The target is a bacterial DUF3459 domain-containing protein.

Target sequence: MYRLHQELIGLRRRHRWLHRARTEAVHVANEQLVYRSAGDGGRLLVALNLADAPARVPAPGAGELLAGAATVGGGSAQLPPHGWAVLAG

Starting nanobody, numbered sequentially along the chain: QVQLVESGGGSVQAGGSLRLSCAASGVTGEIIGMGWFRQAPGKQREFVAAIFVRYGITYYADSVKGRFTITRDNAKNTMYLQMDSLKPEDTAVYYCNALIRDEYGEFSLYWGQGTQVTVSS

Folding the sequences together gives this model.
């Protein structure tokens, strides 16, 4: 589980200086990861829950659930076990 | 260019089965997750099912748990949704989606065009 985060960070580090970074980490915890990404259609929050239990993660400015599964509210998102979600914002 | 194409929709009687496919083409990075949403006329789009691709772990909305099953063919980048014990309430347009991370570490979300499922009483 921690390995996936290291791989994602590693890929970013290798290309950061050559590639104008459009994805920033919002939250990095032992089993939860939240990134904000800029795209052609606006900003996205990408949330990953690597735990075998539901988790609540910070999702500042999050709007509509675009993909995956989450309950959004109060600047946070609730993700199912091993869930992923993409939120507007 | 990444494209997602759904197929397998159609009409069946209640209690019947359908199998939807979502084929991803043009992928140059890693598919992180894939999933299904559905939208019935006059209703909001709702979550159906998703898979965390690397781990092969699936999760389902309560309304479909035990009746719907995701599988994948990694060689073809194709996800399937097996829909058993169909009910009239399952009538909707079904959309697949994919969260993909490219070789530069950027995330993008892609959507299919949708496929109609109609379940008659």
């Amino acid at each position: 589980m921690y390995r996936l985060h290291q791989e994602l960070i590693g890929l970013r580090r290798r290309h950061r200086w050559l590639h104008r970074a459009r994805t920033e980490a919002v939250h990095v915890a032992n089993e939860q990861l939240v990134y904000r990404s800029a795209g052609d259609g606006g900003r996205l929050l990408v949330a990953l829950n690597l735990a075998d239990a539901p988790a609540r993660v910070p999702a500042p400015g999050a709007g509509e659930l675009l993909a995956g599964a989450a309950t959004v509210g109060g600047g946070s998102a609730q993700l199912p076990p091993h869930g992923w979600a993409v939120l507007a914002g | 260019q990444v494209q997602l194409v759904e197929s397998g929709g159609g009409s069946v009687q209640a209690g019947g089965s359908l199998r939807l496919s979502c084929a991803a083409s043009g992928v140059t990075g890693e598919i992180i997750g894939m999933g299904w949403f559905r939208q019935a006329p006059g209703k909001q789009r709702e979550f159906v099912a998703a898979i965390f691709v690397r781990y092969g772990i699936t999760y389902y909305a309560d309304s479909v748990k035990g009746r719907f099953t995701i599988t994948r063919d990694n060689a073809k980048n194709t996800m399937y949704l097996q829909m058993d014990s169909l009910k009239p309430e399952d009538t909707a347009v079904y959309y697949c989606n994919a969260l993909i991370r490219d070789e530069y570490g950027e995330f993008s979300l892609y959507w299919g065009q949708g496929t109609q499922v109609t379940v008659s009483s």

All structures and binding effects described here are computed predictions, with no experimental measurement behind them.

The first variant, G33L in the nanobody's CDR1, is predicted to be very harmful. G33 only grazes the target's W84, and with leucine there the complex can no longer be modelled reliably. Glycine has no side chain, so a branched one may simply not fit. The starting design remains the baseline.

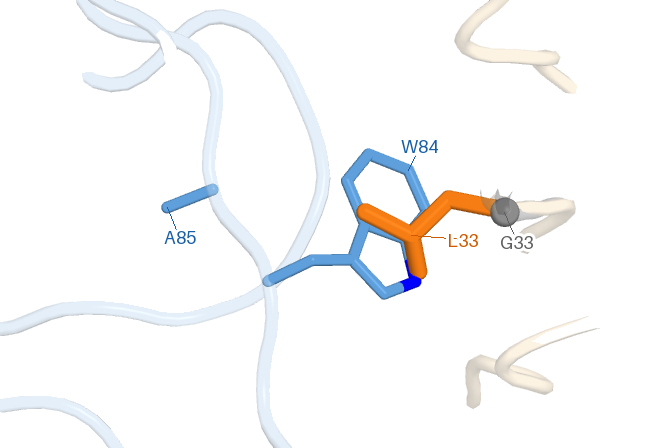
G33L overlaid on the baseline pose near target W84 and A85, with the old residue in gray, the new in orange and the target in blue. Only one of the repeated predictions is pictured each time, with dashes for its possible hydrogen bonds; some don't hold up in repeat predictions, and the text doesn't count them.

Combining I51L, F52L and Y59F in CDR2 with F107V in CDR3 is also predicted to do great harm. In the baseline, I51's backbone hydrogen-bonds to target W84, F52 rests against target L50, H82 and W84, and Y59 covers target A69, P80, G83 and W84 while hydrogen-bonding to the W84 backbone. F107 lies on target T23, Y35 and V46. The variant gives up aromatic surface and a hydroxyl and has no dependable pose, but no single mutation can be blamed.

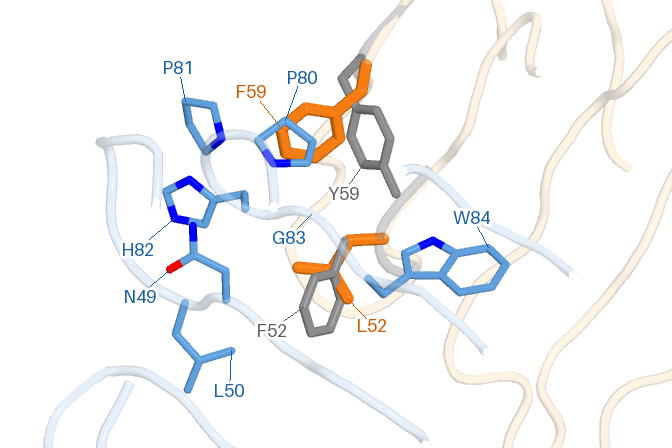
Y59F and F52L overlaid on the baseline pose, with target L50, P80, H82 and W84.

R54A, in CDR2, is predicted to be harmful. R54 forms a salt bridge with E7 on a target helix, which alanine cannot do, and the binding mode becomes uncertain. The charge pair seems to matter in this setting, so the baseline keeps its arginine.

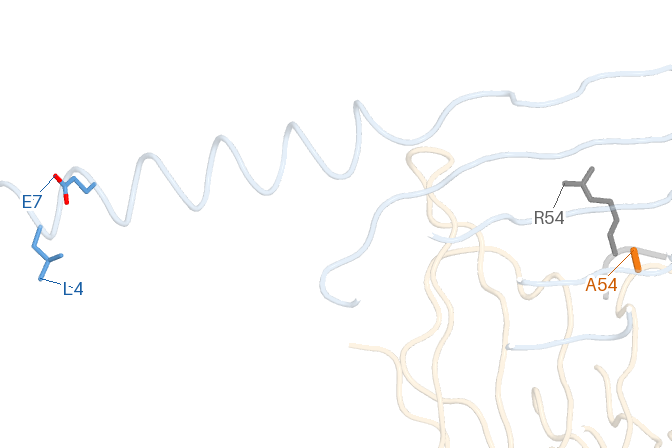
R54A beside target L4 and E7.

The prediction for M34Y, R54Y, Y55L and Y104L together is one of severe harm. The E7 salt bridge goes again, along with the ring of Y104, which lies against target H15 and H19. M34 only brushes target W84, as Y55 does target L4 and L50. With no credible complex to inspect, the damage cannot be divided among the mutations.

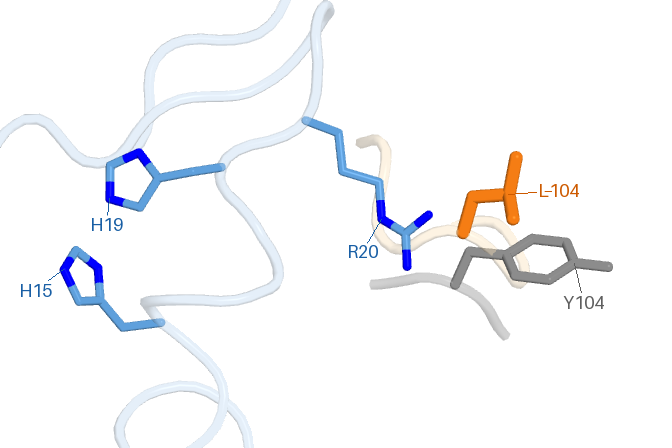
Y104L with target H15, H19 and R20.

M34E, in CDR1, is predicted to be helpful and becomes the baseline. The glutamate skims target W84 just as the methionine did, and the nanobody's N97 loses its packing against target A67. These contacts do not explain the gain. Position 34 usually faces a nanobody's core, so I would be wary of generalizing from a charge placed there.

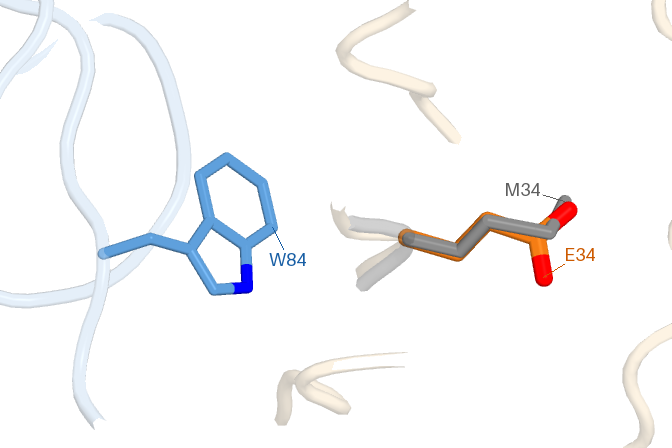
M34E near target W84.

Next comes F107H, predicted to be strongly harmful. In the new baseline, F107 sits against Y35 and V46 on the target's strands, and the histidine variant finds no convincing pose. A smaller, more polar ring is probably a poor partner for this hydrophobic patch.

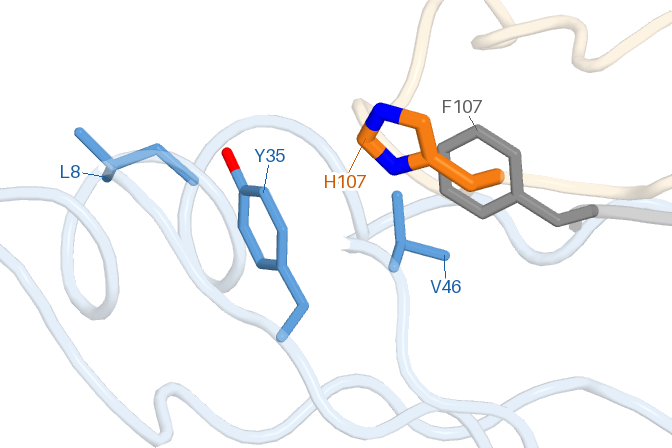
F107H with target L8, Y35 and V46.

G33M is predicted to be very harmful too. The glycine's glancing contact with target W84 gives way to a complex that cannot be placed with confidence. Since flexible methionine fares as badly as branched leucine, the likely problem is lack of room, or a backbone shape that needs glycine.

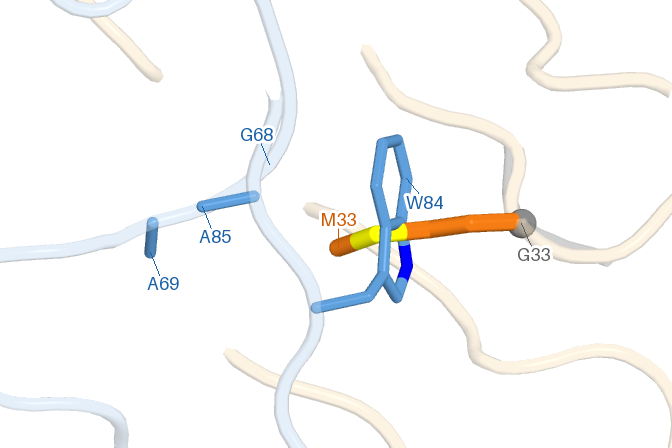
G33M overlaid on the baseline pose, with target G68, A69, W84 and A85.

With L99F, in CDR3, the predicted harm is again large. L99 nestles among V46, W84 and V86, all on target strands. Phenylalanine is just as hydrophobic, yet no reliable pose survives, which suggests that this spot selects for shape as well as greasiness.

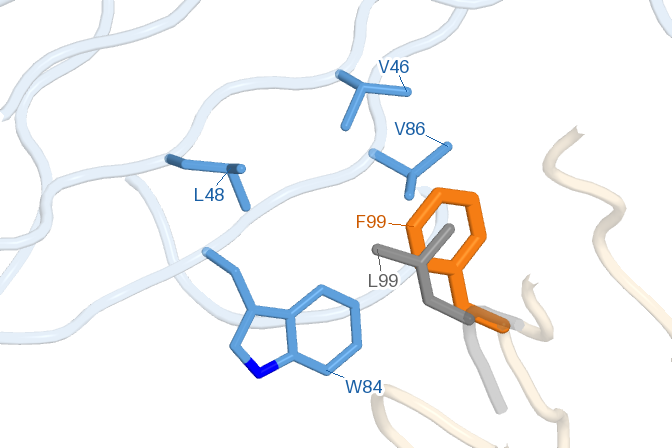
L99F among target V46, L48, W84 and V86.

A variant carrying E34L, R54I, L99F and E106N is predicted to be highly harmful. It replaces E34, at the edge of target W84, and R54, which in this baseline pairs with target E7 and touches L4, though it also lies near the like-charged target R3. It alters E106 as well, which leans on target R22 and hydrogen-bonds to T23. The pose is unresolved, but L99F did that alone, so we learn little about the other mutations.

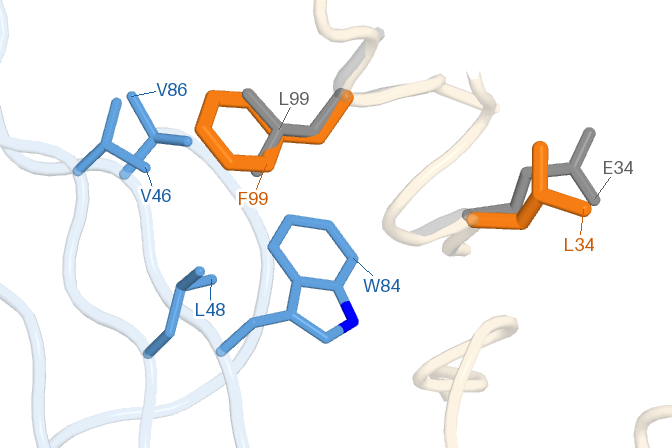
L99F and E34L overlaid on the baseline pose, with target V46, L48, W84 and V86.

On its own, F52L is predicted to be harmful. F52 reaches target L4, L50, H82 and W84. Leucine keeps H82 and W84 but trades L4 and L50 for target M1, while the nanobody's R101 picks up target L11. The smaller side chain apparently covers this surface less well, and the baseline is unchanged.

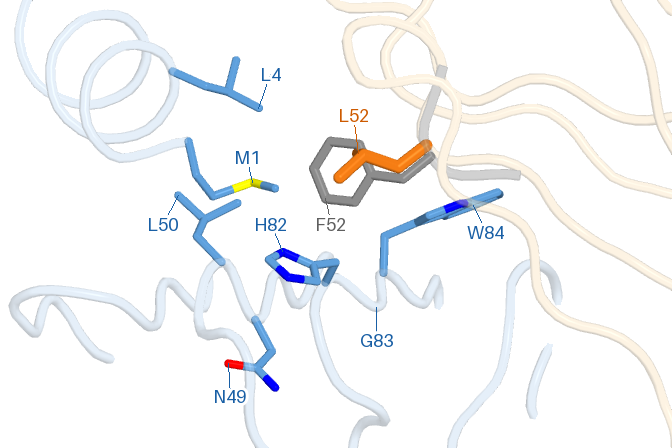
F52L with target M1, L4, L50, H82 and W84.

N97W, at the base of CDR3, is predicted to do serious harm. N97 makes only faint contact with target A67 and W84, and tryptophan leaves the docking uncertain. As at position 33, a light contact need not mean there is space to fill, and the indole probably crowds the interface.

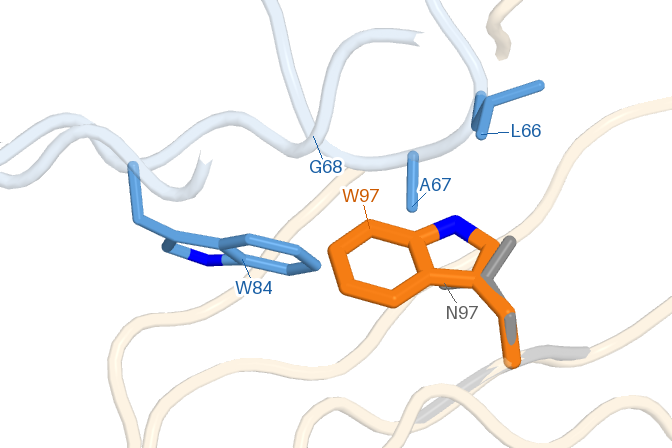
N97W overlaid on the baseline pose, with target L66, A67, G68 and W84.

For F107L, the prediction is very harmful. Leucine keeps the hydrophobic character that F107 presents to target Y35 and V46, but the complex has no trustworthy pose. Polarity therefore cannot be the whole story at this position, and the flat ring's size and shape seem to count.

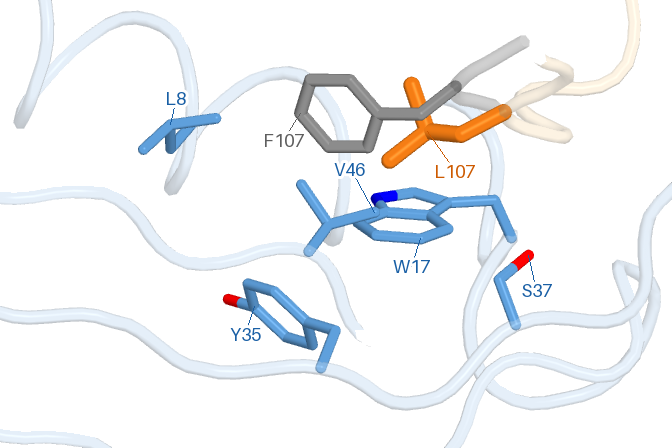
F107L with target L8, W17, Y35, S37 and V46.

F107Y is likewise predicted to be strongly harmful. It keeps the ring that faces target Y35 and V46 and adds only a hydroxyl, yet the binding mode is just as poorly defined. Taken with histidine and leucine, this points to a snug, nonpolar site fitted to phenylalanine.

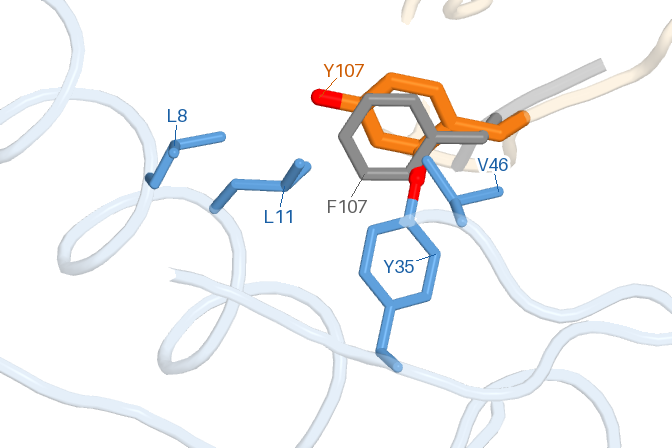
F107Y with target L8, L11, Y35 and V46.

Severe harm is predicted for L99K. Lysine would bring a charge among target V46, W84 and V86, with no acidic partner in that group, and no stable arrangement emerges. Given the phenylalanine result, position 99 appears to need both the nonpolar character and the dimensions of leucine.

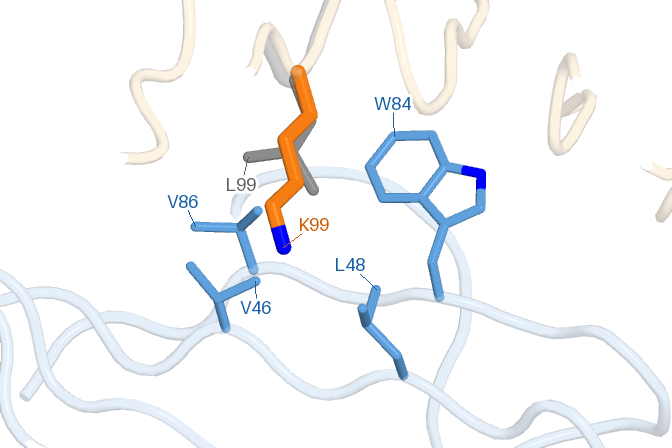
L99K overlaid on the baseline pose, with target V46, L48, W84 and V86.

I32F, in CDR1, is predicted to be very harmful. I32 just reaches target L48, and the larger ring yields no dependable complex. So slight a contact explains little, though added bulk may disturb the loop or its approach to the target.

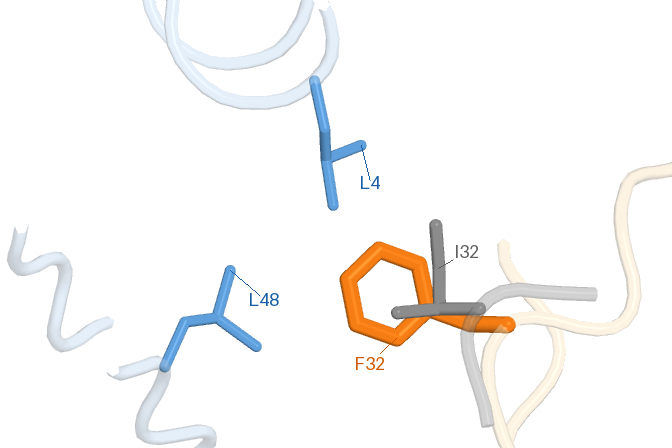
I32F near target L4 and L48.

Trimming CDR2 with A50G is predicted to be harmful. The methyl group of A50 rests on target W84, and glycine keeps no consistent contact. Farther away, R101 loses target L8 and Y104 loses target H19, so this small side chain may help seat the whole nanobody. The baseline retains alanine.

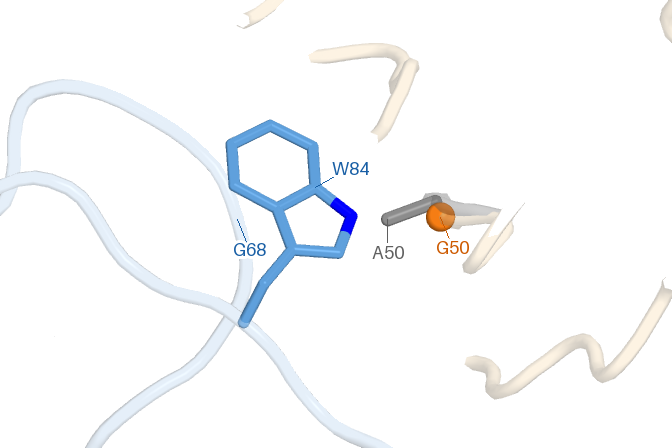
A50G with target G68 and W84.

T58P, also in CDR2, is predicted to be helpful and joins M34E in the baseline. Neither threonine nor proline makes lasting contact with the target, and the neighboring Y59 loses its packing against target G83. The contacts offer no explanation, although proline might stiffen the backbone in a useful shape.

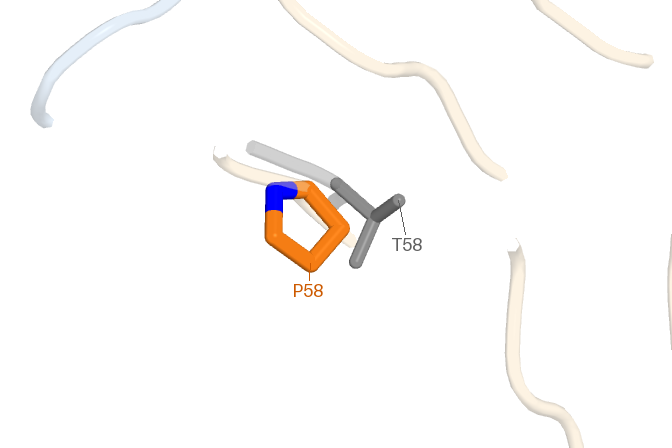
T58P, with no target residue close enough to be drawn.

Together, E30S, F52N, R54A and Y55L are predicted to be helpful, and all are carried forward. E30S removes a negative charge from near target E7, while R54A gives up the salt bridge to it. N52 exchanges phenylalanine's packing for a hydrogen bond to the backbone of target H82, and L55 lies against H82 as the tyrosine did. Elsewhere, Y59 gains hydrogen bonds to the backbone of target P81 and H82, and A50 reaches target G68. The nanobody's R45 loses a salt bridge with target E64, and L109 loses target L66.

My reading is that CDR2 now engages the exposed backbone of the target's P80–G83 loop more effectively, though no single mutation can take the credit. R54A was predicted to be harmful alone in the starting design, so its effect may depend on its surroundings. Perhaps the arginine is less needed once E30 no longer repels E7.

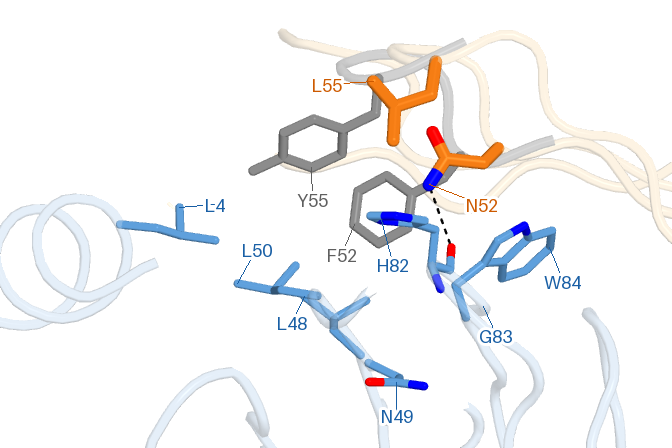
F52N and Y55L with target L50, H82, G83 and W84.

The combination of N52R, L55Y, I57S and R101L is predicted to be harmful. R52 hydrogen-bonds to the backbone of target N49 and H82 and lies against H82 and W84, which looks attractive in isolation. S57 still touches target H82, but Y55 hardly does. Leucine at 101 loses the salt bridge that R101 makes with target E7 in this baseline, and only grazes target L4 and L8. Y59 also loses its bonds to the P81 and H82 backbone, and A50 loses G68. Those losses plausibly outweigh what R52 adds, though the mutations are not separated, and the baseline stands.

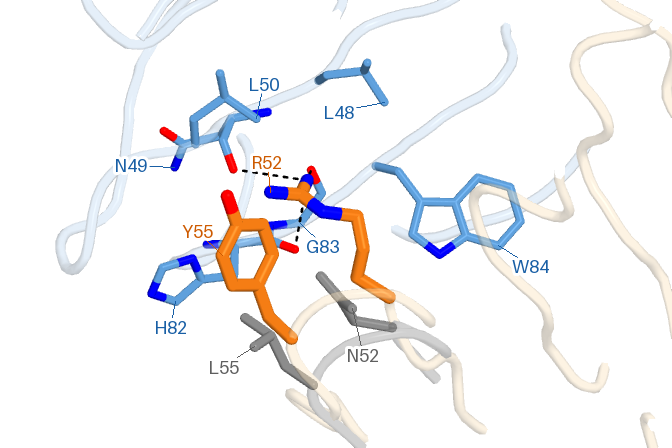
N52R and L55Y with target N49, L50, H82 and W84.

The best design overall therefore carries E30S, M34E, F52N, R54A, Y55L and T58P. It is predicted to be a large improvement on the start, with a confidently modelled interface.

Final sequence: QVQLVESGGGSVQAGGSLRLSCAASGVTGSIIGEGWFRQAPGKQREFVAAINVALGIPYYADSVKGRFTITRDNAKNTMYLQMDSLKPEDTAVYYCNALIRDEYGEFSLYWGQGTQVTVSS

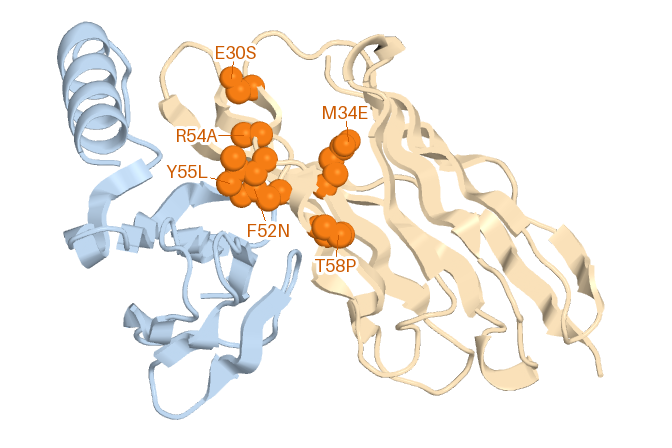
The final complex, with the target in pale blue, the nanobody in pale orange and the side chains that differ from the start as orange spheres.

For this target, the predictions favor a closely fitted hydrophobic center: the nanobody's L99 against target V46, W84 and V86, F107 against target L8, Y35 and V46, and the small A50 against target G68 and W84. Beside it, the nanobody's F37, F47, L109 and W111 cover the target's L65–A69 stretch.

Around that center, the predictions favor polar groups with specific partners. The nanobody's N52 and Y59 hydrogen-bond to the backbone of the target's P81–G83 stretch, with aliphatic L55 and I57 against H82. The backbones of I51 and F107 bond to target W84 and S37 respectively, E106 bonds to target T23, and R101 supplies a positive charge for target E7, with no acid left at nanobody position 30. E34 and P58 are favored for reasons the contacts do not reveal.

The changes to avoid, on these predictions, are added bulk at nanobody positions 32, 33 and 97, loss of the methyl at 50, a ring or a positive charge at 99, and even close substitutes for F107. Positions 52 and 54 can change, but seem best judged together with their neighbors.